# Mutating a minibinder against FabG

The target was the bacterial 3-oxoacyl-(acyl-carrier-protein) reductase FabG.

Target sequence: MNIGSIVGLMGGVGQINYSASKAGLVGLTKSLAREYGSKGITANLVAPGFIETAMTDVLSEERKKEYLSGIPLRRFGTPEDIAGVVSFLLSPEASYVTGDVINVSGGLYM

Starting minibinder: EEVTFFRPEDVPPDGPRITIGKNKADGSVVAAIALNGVYVVLRAKDPKQSRLFEAAAKEASSFVKPLAKLLKKKKKKSQ

Folding the sequences together gives this model.
Amino acid sequence: MNIGSIVGLMGGVGQINYSASKAGLVGLTKSLAREYGSKGITANLVAPGFIETAMTDVLSEERKKEYLSGIPLRRFGTPEDIAGVVSFLLSPEASYVTGDVINVSGGLYM
Amino acid sequence: EEVTFFRPEDVPPDGPRITIGKNKADGSVVAAIALNGVYVVLRAKDPKQSRLFEAAAKEASSFVKPLAKLLKKKKKKSQ
Repeated sequence: MNIGSIVGLMGGVGQINYSASKAGLVGLTKSLAREYGSKGITANLVAPGFIETAMTDVLSEERKKEYLSGIPLRRFGTPEDIAGVVSFLLSPEASYVTGDVINVSGGLYM
Repeated sequence: EEVTFFRPEDVPPDGPRITIGKNKADGSVVAAIALNGVYVVLRAKDPKQSRLFEAAAKEASSFVKPLAKLLKKKKKKSQ
């Protein structure tokens, strides 16, 4: 049970819902950081791009090429890519990082 | 490092996913709140602040649930 499993469900979500969710959660993240920072609580947002799922496995090579053309790193992300960033944000090494928005998208989002 | 999650009491089937846990490496309390593939991650350095942390996570959940409901109004049917 890990964050990568949760991200696998993104394949069914449209871009409008993703964008609206991201915009709303940015506000929440910054508000939590401001409100609870003095209490030693950090809050950060992780916004994944295209992550490998069962759905990406059934895409034709032509469809995969179309999706990959928009990704500077020229690959789909993996659950491990997301988990690594989340693990860092939840570690002592990230104790001065709060109120931030981190795209984990291979450059799809900037 | 290892993260242990608590089950949220009021997670609807289509709604936001809320996970609260403890980082076993340093004892910090952590939470992840997800909506449509986007995550807010929270960490409290001091494990003795678990009640304050849970209050923060519940406040976040109270914000996320109405947002999730609003976004579902555009979805006609499950596909």

Every structure and outcome here reflects how a predictive model saw the interface, and none was measured in a laboratory.

## Candidate 1: Y39F and A44I

Binder Y39, on the fourth strand, lay against target I6 and P48 and shared a backbone hydrogen bond with V46. Binder A44 only grazed target G40 and I41.

Predicted affinity was essentially unchanged, so the starting design remained the parent sequence. F39 kept those interactions and added packing with target V46 and I82, while I44 met I41. The tyrosine hydroxyl appeared dispensable in these nonpolar surroundings.

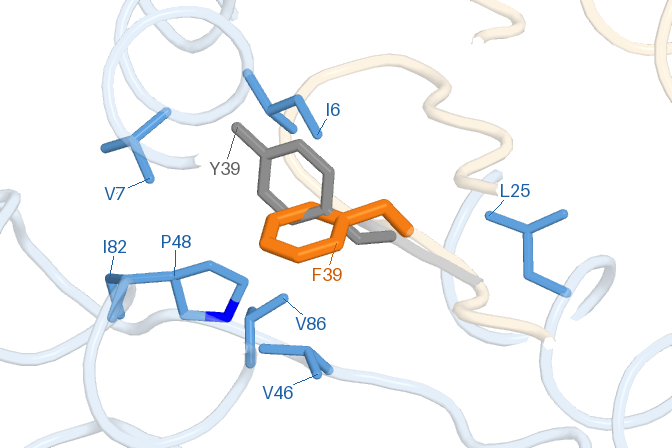
Y39F near target I6, V46, P48 and I82, with the old side chain gray, the new one orange and target residues blue. Throughout, dashed lines are the polar contacts of just the one model drawn; the text goes by what most predictions agree on, which may be fewer bonds.

## Candidate 2: L35K and V40A

Binder L35, on the third strand, rested on target S21, and V40, on the fourth, on target L25.

The calculation disfavored the pair. K35 still reached S21, but A40 was left with only glancing contacts. Removing valine's methyl groups from beside a leucine probably cost hydrophobic packing, although the new lysine may have contributed.

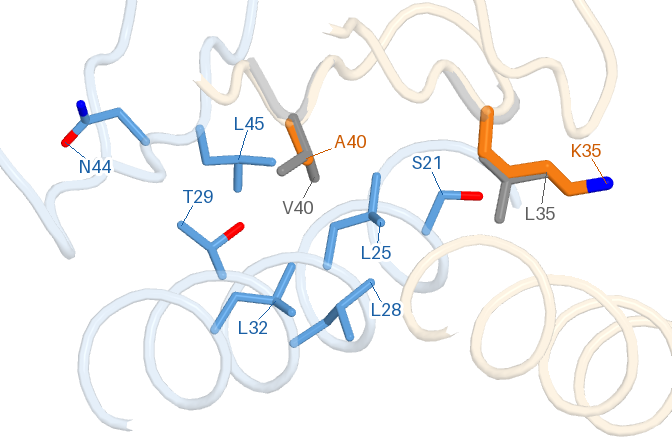
V40A and L35K with target S21, L25, T29 and L45.

## Candidate 3: E1Q and N36L

The binder's terminal E1 brushed target S87, and its loop residue N36 hydrogen-bonded to target S21.

Predicted affinity decreased. Q1 had no lasting contact, and L36 leaned on target Y18 without the hydrogen bond. Nearby, binder L35, V38 and V40 each lost a contact, despite gains elsewhere. The asparagine may have held this turn against the target's helix.

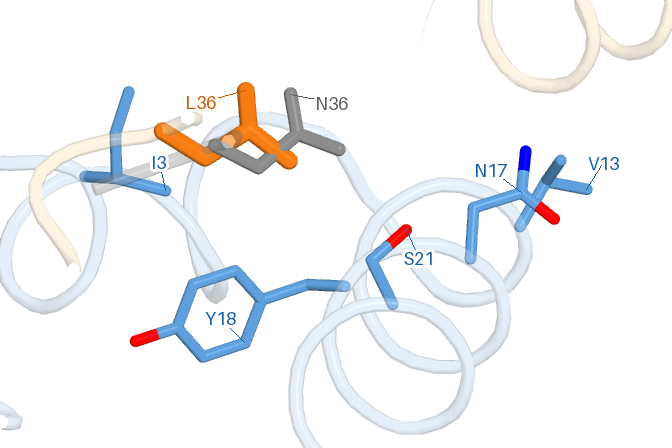
N36L among target V13, N17, Y18 and S21.

## Candidate 4: E1L and V30T

Binder E1 again began with just a faint contact to target S87, while V30, on the third strand, sat against target L90.

Neither design was superior by the score, and the parent sequence stayed. L1 found no stable partner, and T30, shaped much like valine, preserved the L90 contact. Losing E1 seemed harmless here, which pointed toward N36L as the previous candidate's problem.

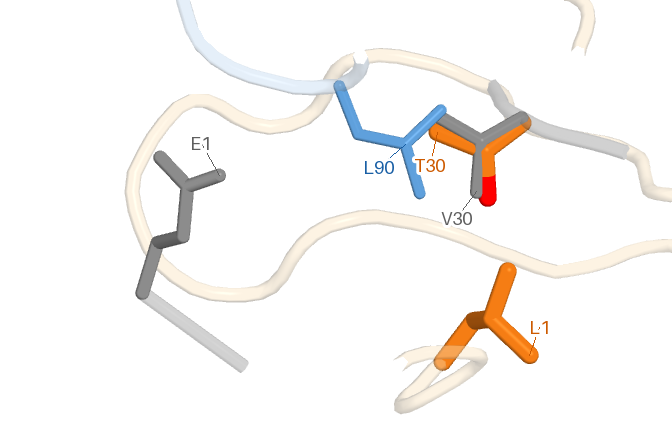
E1L and V30T with target L90, the old binder superimposed on the new pose.

## Candidate 5: S28F and G37F

Binder S28, on the third strand, skimmed target L90. G37, in the turn before the fourth strand, skimmed target P48.

Predicted affinity fell sharply. F28 made no steady contact, F37 reached target L9, and binder V41 lost its packing with target N44 and L89. Glycine permits turn geometries that phenylalanine strains, so G37F may have displaced the adjoining strand, but it was not tested alone.

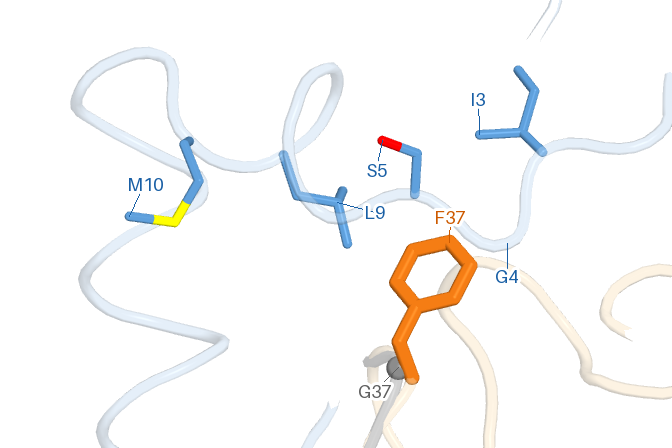
G37F beside target I3, L9 and M10.

## Candidate 6: L52Y and L67F

Both mutations fell in the binder's helix, where L52 touched target Y36, K39 and I41, and L67 touched target G24.

The calculation showed no real preference, leaving the parent sequence in place. Y52 retained only K39, whereas F67 spread across target A20, S21 and G24 as binder L71 lost A20. The rings seemed to redistribute packing without improving it.

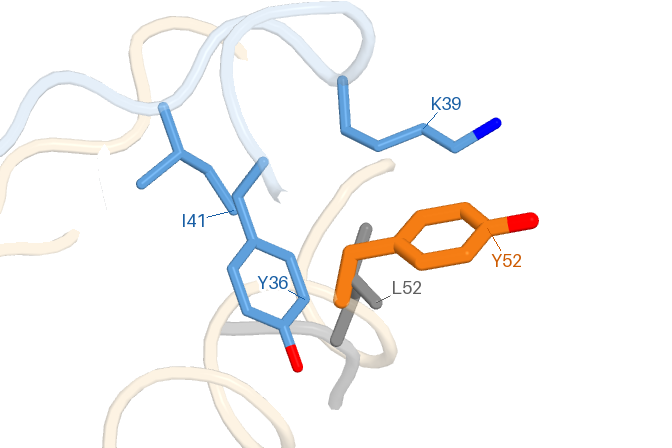
L52Y with target Y36, K39 and I41.

## Candidate 7: A60E and F63Y

In the binder's helix, A60 faced target L28, and F63 covered target G24 and L28.

This candidate was inferior by the score. E60 contacted target L28 and L32 but brought its negative charge close to E35, and Y63 kept only G24. Charge repulsion and polar groups on a greasy surface were both plausible costs.

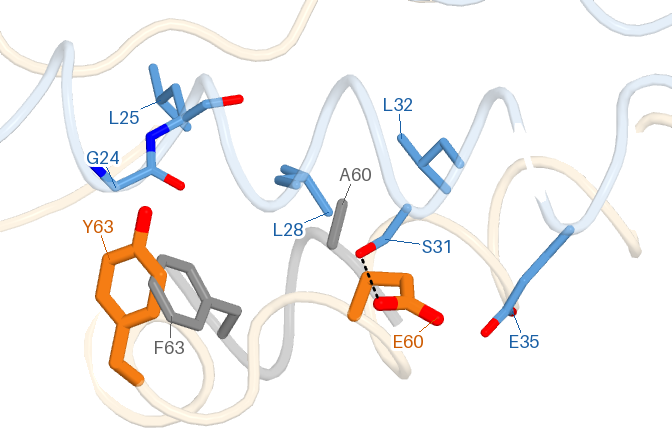
F63Y and A60E near target G24, L28, L32 and E35, with the old binder overlaid on the new pose.

## Candidate 8: Y39L and A55K

Binder Y39 touched target I6 and P48 while pairing with the backbone of V46. A55, in the helix, hardly reached target Y36.

Predicted affinity increased, and this became the parent sequence. L39 kept the backbone bond and nestled against target I6 and V46, while K55 remained marginal to Y36. Leucine may have fitted this aliphatic patch better than either aromatic ring, though the mutations were not separated.

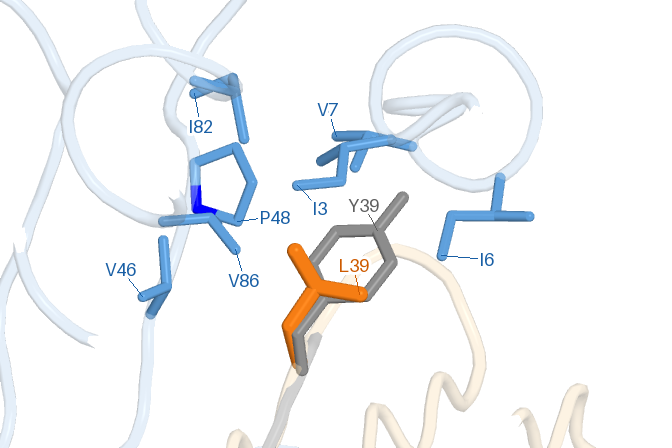
Y39L among target I6, V46, P48 and I82.

## Candidate 9: F5M and N23I

Binder F5, on the first strand, contacted target M1. N23, on the second, hydrogen-bonded to the backbone of target L90.

Predicted affinity held level, and neither mutation was kept. M5 lacked a steady contact, and I23 replaced the hydrogen bond with packing against L90, perhaps an even exchange.

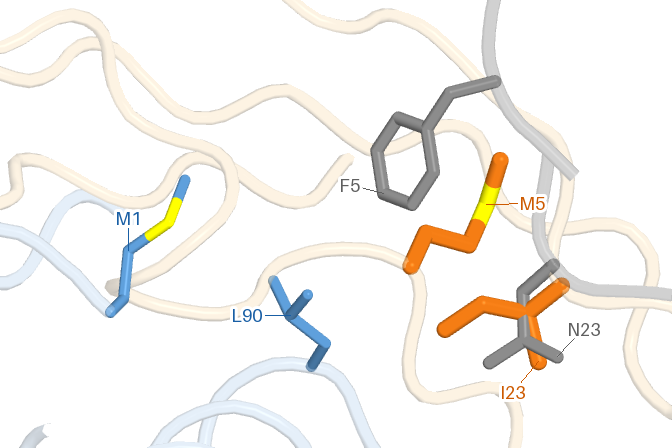
N23I and F5M with target M1 and L90.

## Candidate 10: V30I and L42A

Binder V30 adjoined target L90, and L42, on the fourth strand, lay against target L32 and A43.

The pair was expected neither to help nor to hurt, and was dropped. I30 maintained the L90 contact, while A42 kept A43 but lost L32. A large side chain at binder position 42 appeared unnecessary, unless I30 compensated.

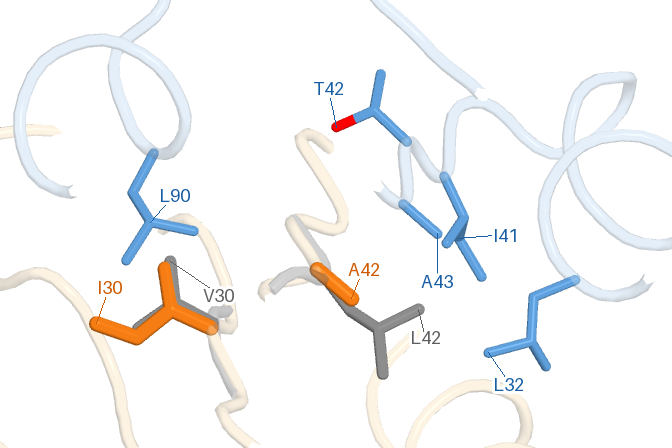
L42A and V30I with target L32, A43 and L90.

## Candidate 11: V29P and L52D

Binder V29, on the third strand, had no regular target contact. L52 lay among target Y36, K39 and I41.

The calculation favored this candidate, which became the parent sequence. P29 stayed off the interface, and D52 touched only target K39, while binder K45 gained packing with target G40 and K55 with Y36. Aspartate might have complemented K39 better than leucine or tyrosine, but no salt bridge appeared, and an indirect effect of the proline remained possible.

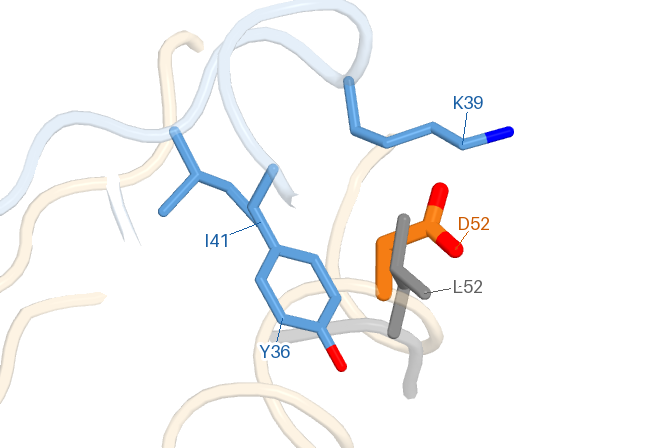
L52D beside target Y36, K39 and I41.

## Candidate 12: D14N and E59K

Binder D14 occupied a loop with no consistent target contact. E59, in the helix, hydrogen-bonded to target Y36 but sat near the like-charged E35.

Predicted affinity scarcely moved, so the parent sequence stood. N14 remained unengaged, while K59 contacted target L32 and formed a salt bridge with E35. Losing the Y36 hydrogen bond may have offset the better charge pairing.

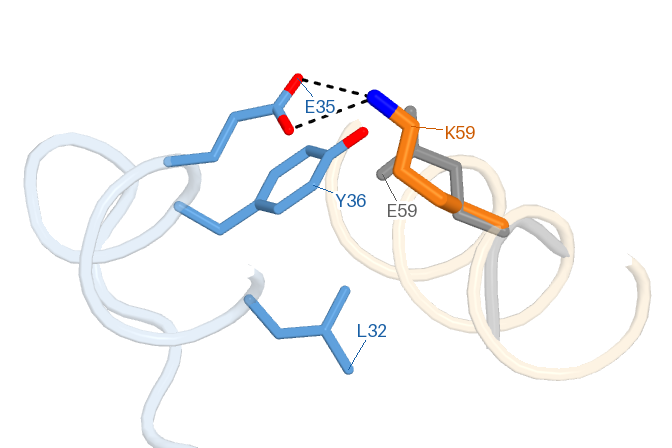
E59K with target L32, E35 and Y36.

## Candidate 13: K45S and F53Y

Binder K45, just past the fourth strand, lay against target G40 and shared a backbone hydrogen bond with it. F53, in the helix, pressed on target I41.

These mutations were expected to hurt. S45 kept the backbone bond and added another hydrogen bond to G40 but lost the packing, and Y53 only grazed I41. The extra polar contact apparently could not replace close nonpolar ones.

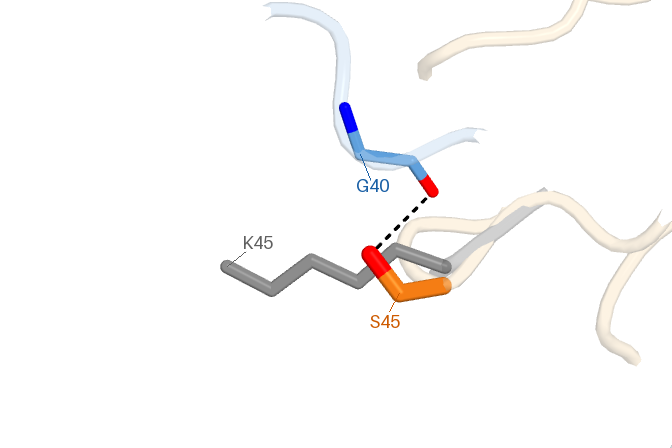
K45S next to target G40.

## Candidate 14: V38L and K75E

Binder V38, on the fourth strand, sat among target Y18, K22, L25 and L45. K75, late in the helix, brushed target N17.

Predicted affinity was comparable, and the pair was not adopted. L38 exchanged target L45 for S21 and A47, and E75 hydrogen-bonded to N17, while binder N36 and L71 each lost a contact. The pocket seemed to accept leucine without rewarding it.

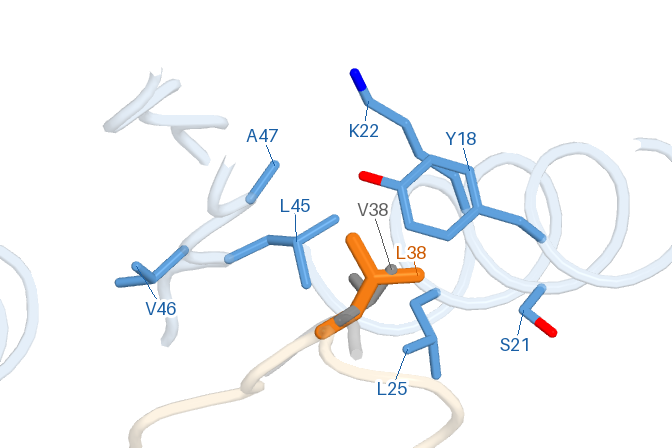
V38L among target Y18, S21, K22, L25, L45 and A47.

## Candidate 15: T19L and F63V

Binder T19, on the second strand, only just met target I6, while F63 spanned target G24 and L28.

The candidate tied with the parent sequence by the score and was set aside. L19 reached target L9, and V63 kept L28 but lost G24. Valine thus retained the contact that tyrosine had lost, suggesting that nonpolar cover of L28 mattered more than an aromatic ring.

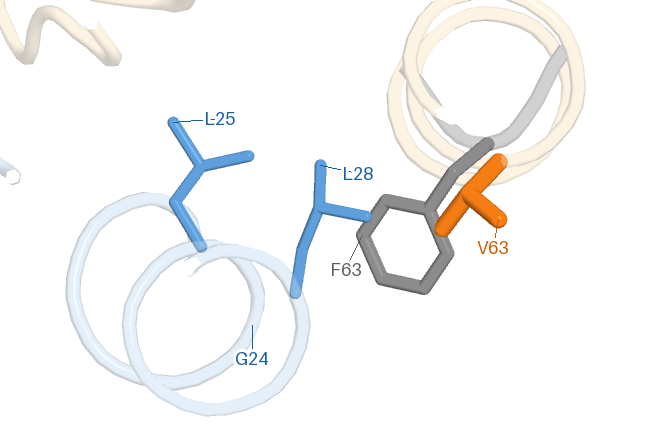
F63V facing target G24, L25 and L28.

## Candidate 16: K55L and A56R

Binder K55 and A56, neighbors in the helix, both rested against target Y36.

The calculation rated this about equal to the parent sequence, which was retained. L55 disengaged, while R56 touched target Y36, K39 and I41 and made a backbone hydrogen bond with Y36. Binder D52, A60 and F63 each lost a contact, so accommodating arginine may have cancelled its gains.

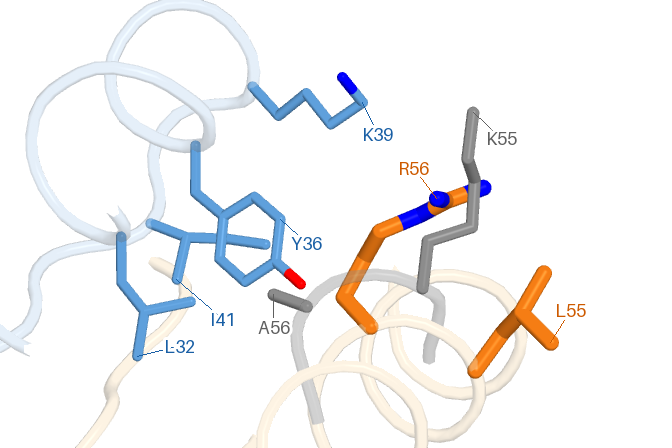
A56R and K55L near target L32, Y36, K39 and I41.

## Candidate 17: D26S and V64A

Binder D26, in a loop, lightly touched target P92, and V64, in the helix, did the same with target L25 and L28.

Predicted affinity was little affected, and the parent sequence continued. Neither smaller residue held a contact, and binder N23 lost its hydrogen bond to target L90. Both mutated positions were probably peripheral.

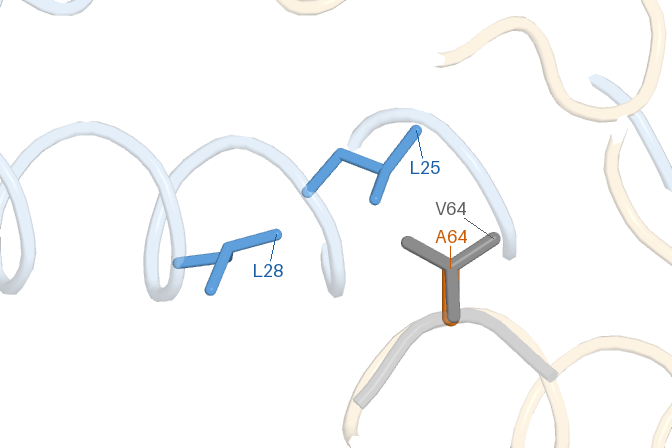
V64A opposite target L25 and L28.

## Candidate 18: F5V and A44R

In this parent sequence, binder F5 contacted target M1, N2, I3 and I6, while A44 skirted target G40 and I41.

Predicted affinity was lower. V5 merely brushed target A83. R44 met target I41 and hydrogen-bonded to the backbone of K39, but binder R17, K45 and K55 lost packing. Because M5 had also lost contact without evident cost, the bulky, charged R44 was the likelier culprit, though this remained uncertain.

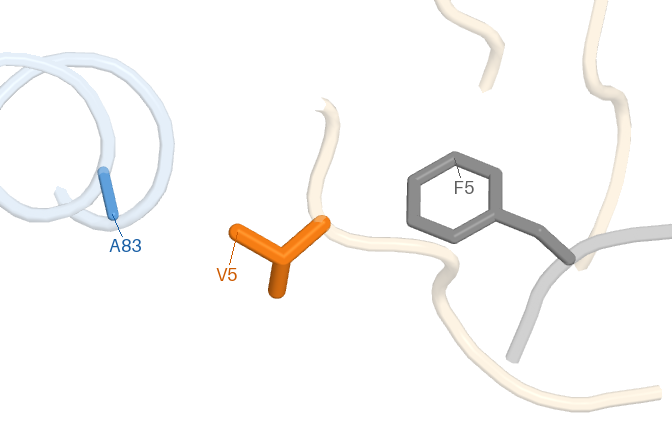
F5V with target A83, the old binder superimposed on the new pose.

## The final design

Candidate 11 was the best overall, carrying V29P, Y39L, L52D and A55K. Its predicted affinity was far higher than the starting design's, and its interface was modelled with confidence.

Final sequence: EEVTFFRPEDVPPDGPRITIGKNKADGSPVAAIALNGVLVVLRAKDPKQSRDFEKAAKEASSFVKPLAKLLKKKKKKSQ

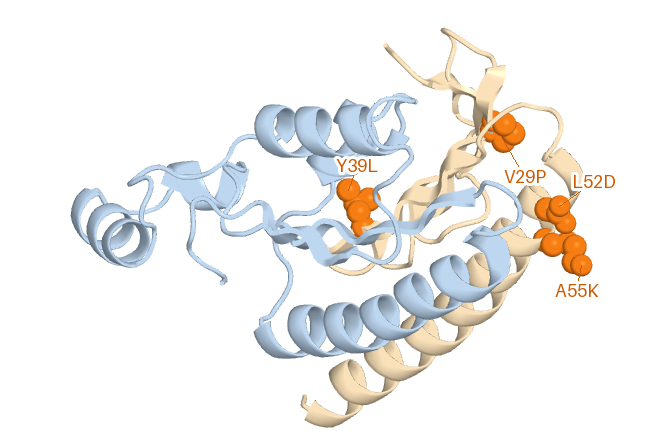
The final complex, with the target pale blue, the binder pale orange and side chains that differ from the start as orange spheres.

## What FabG wanted from a binder

The predictions favored a strand paired with the target's own, through backbone bonds from binder L39, V41, R43 and K45 to target V46, N44, T42 and G40. Aliphatic side chains suited it: valine or leucine at 38, leucine at 39, valine at 40 against target L25, and V41 against target V86, L89 and L90. The preceding turn fared best with N36, bonded to target S21, and G37.

Along the binder's helix, the predictions favored F53 against target I41, a small A60 and a nonpolar residue at 63 over target L28. Charged D52 and K55 suited the edge near target K39 and Y36, although each arrived with a second mutation.

The changes to avoid, all seen in disfavored pairs, were bulky hydrophobic residues in the turn, alanine at 40, arginine at 44, serine at 45, tyrosine at 53 or 63, and glutamate at 60 beside target E35. An added hydrogen bond or salt bridge was no guarantee of higher predicted affinity.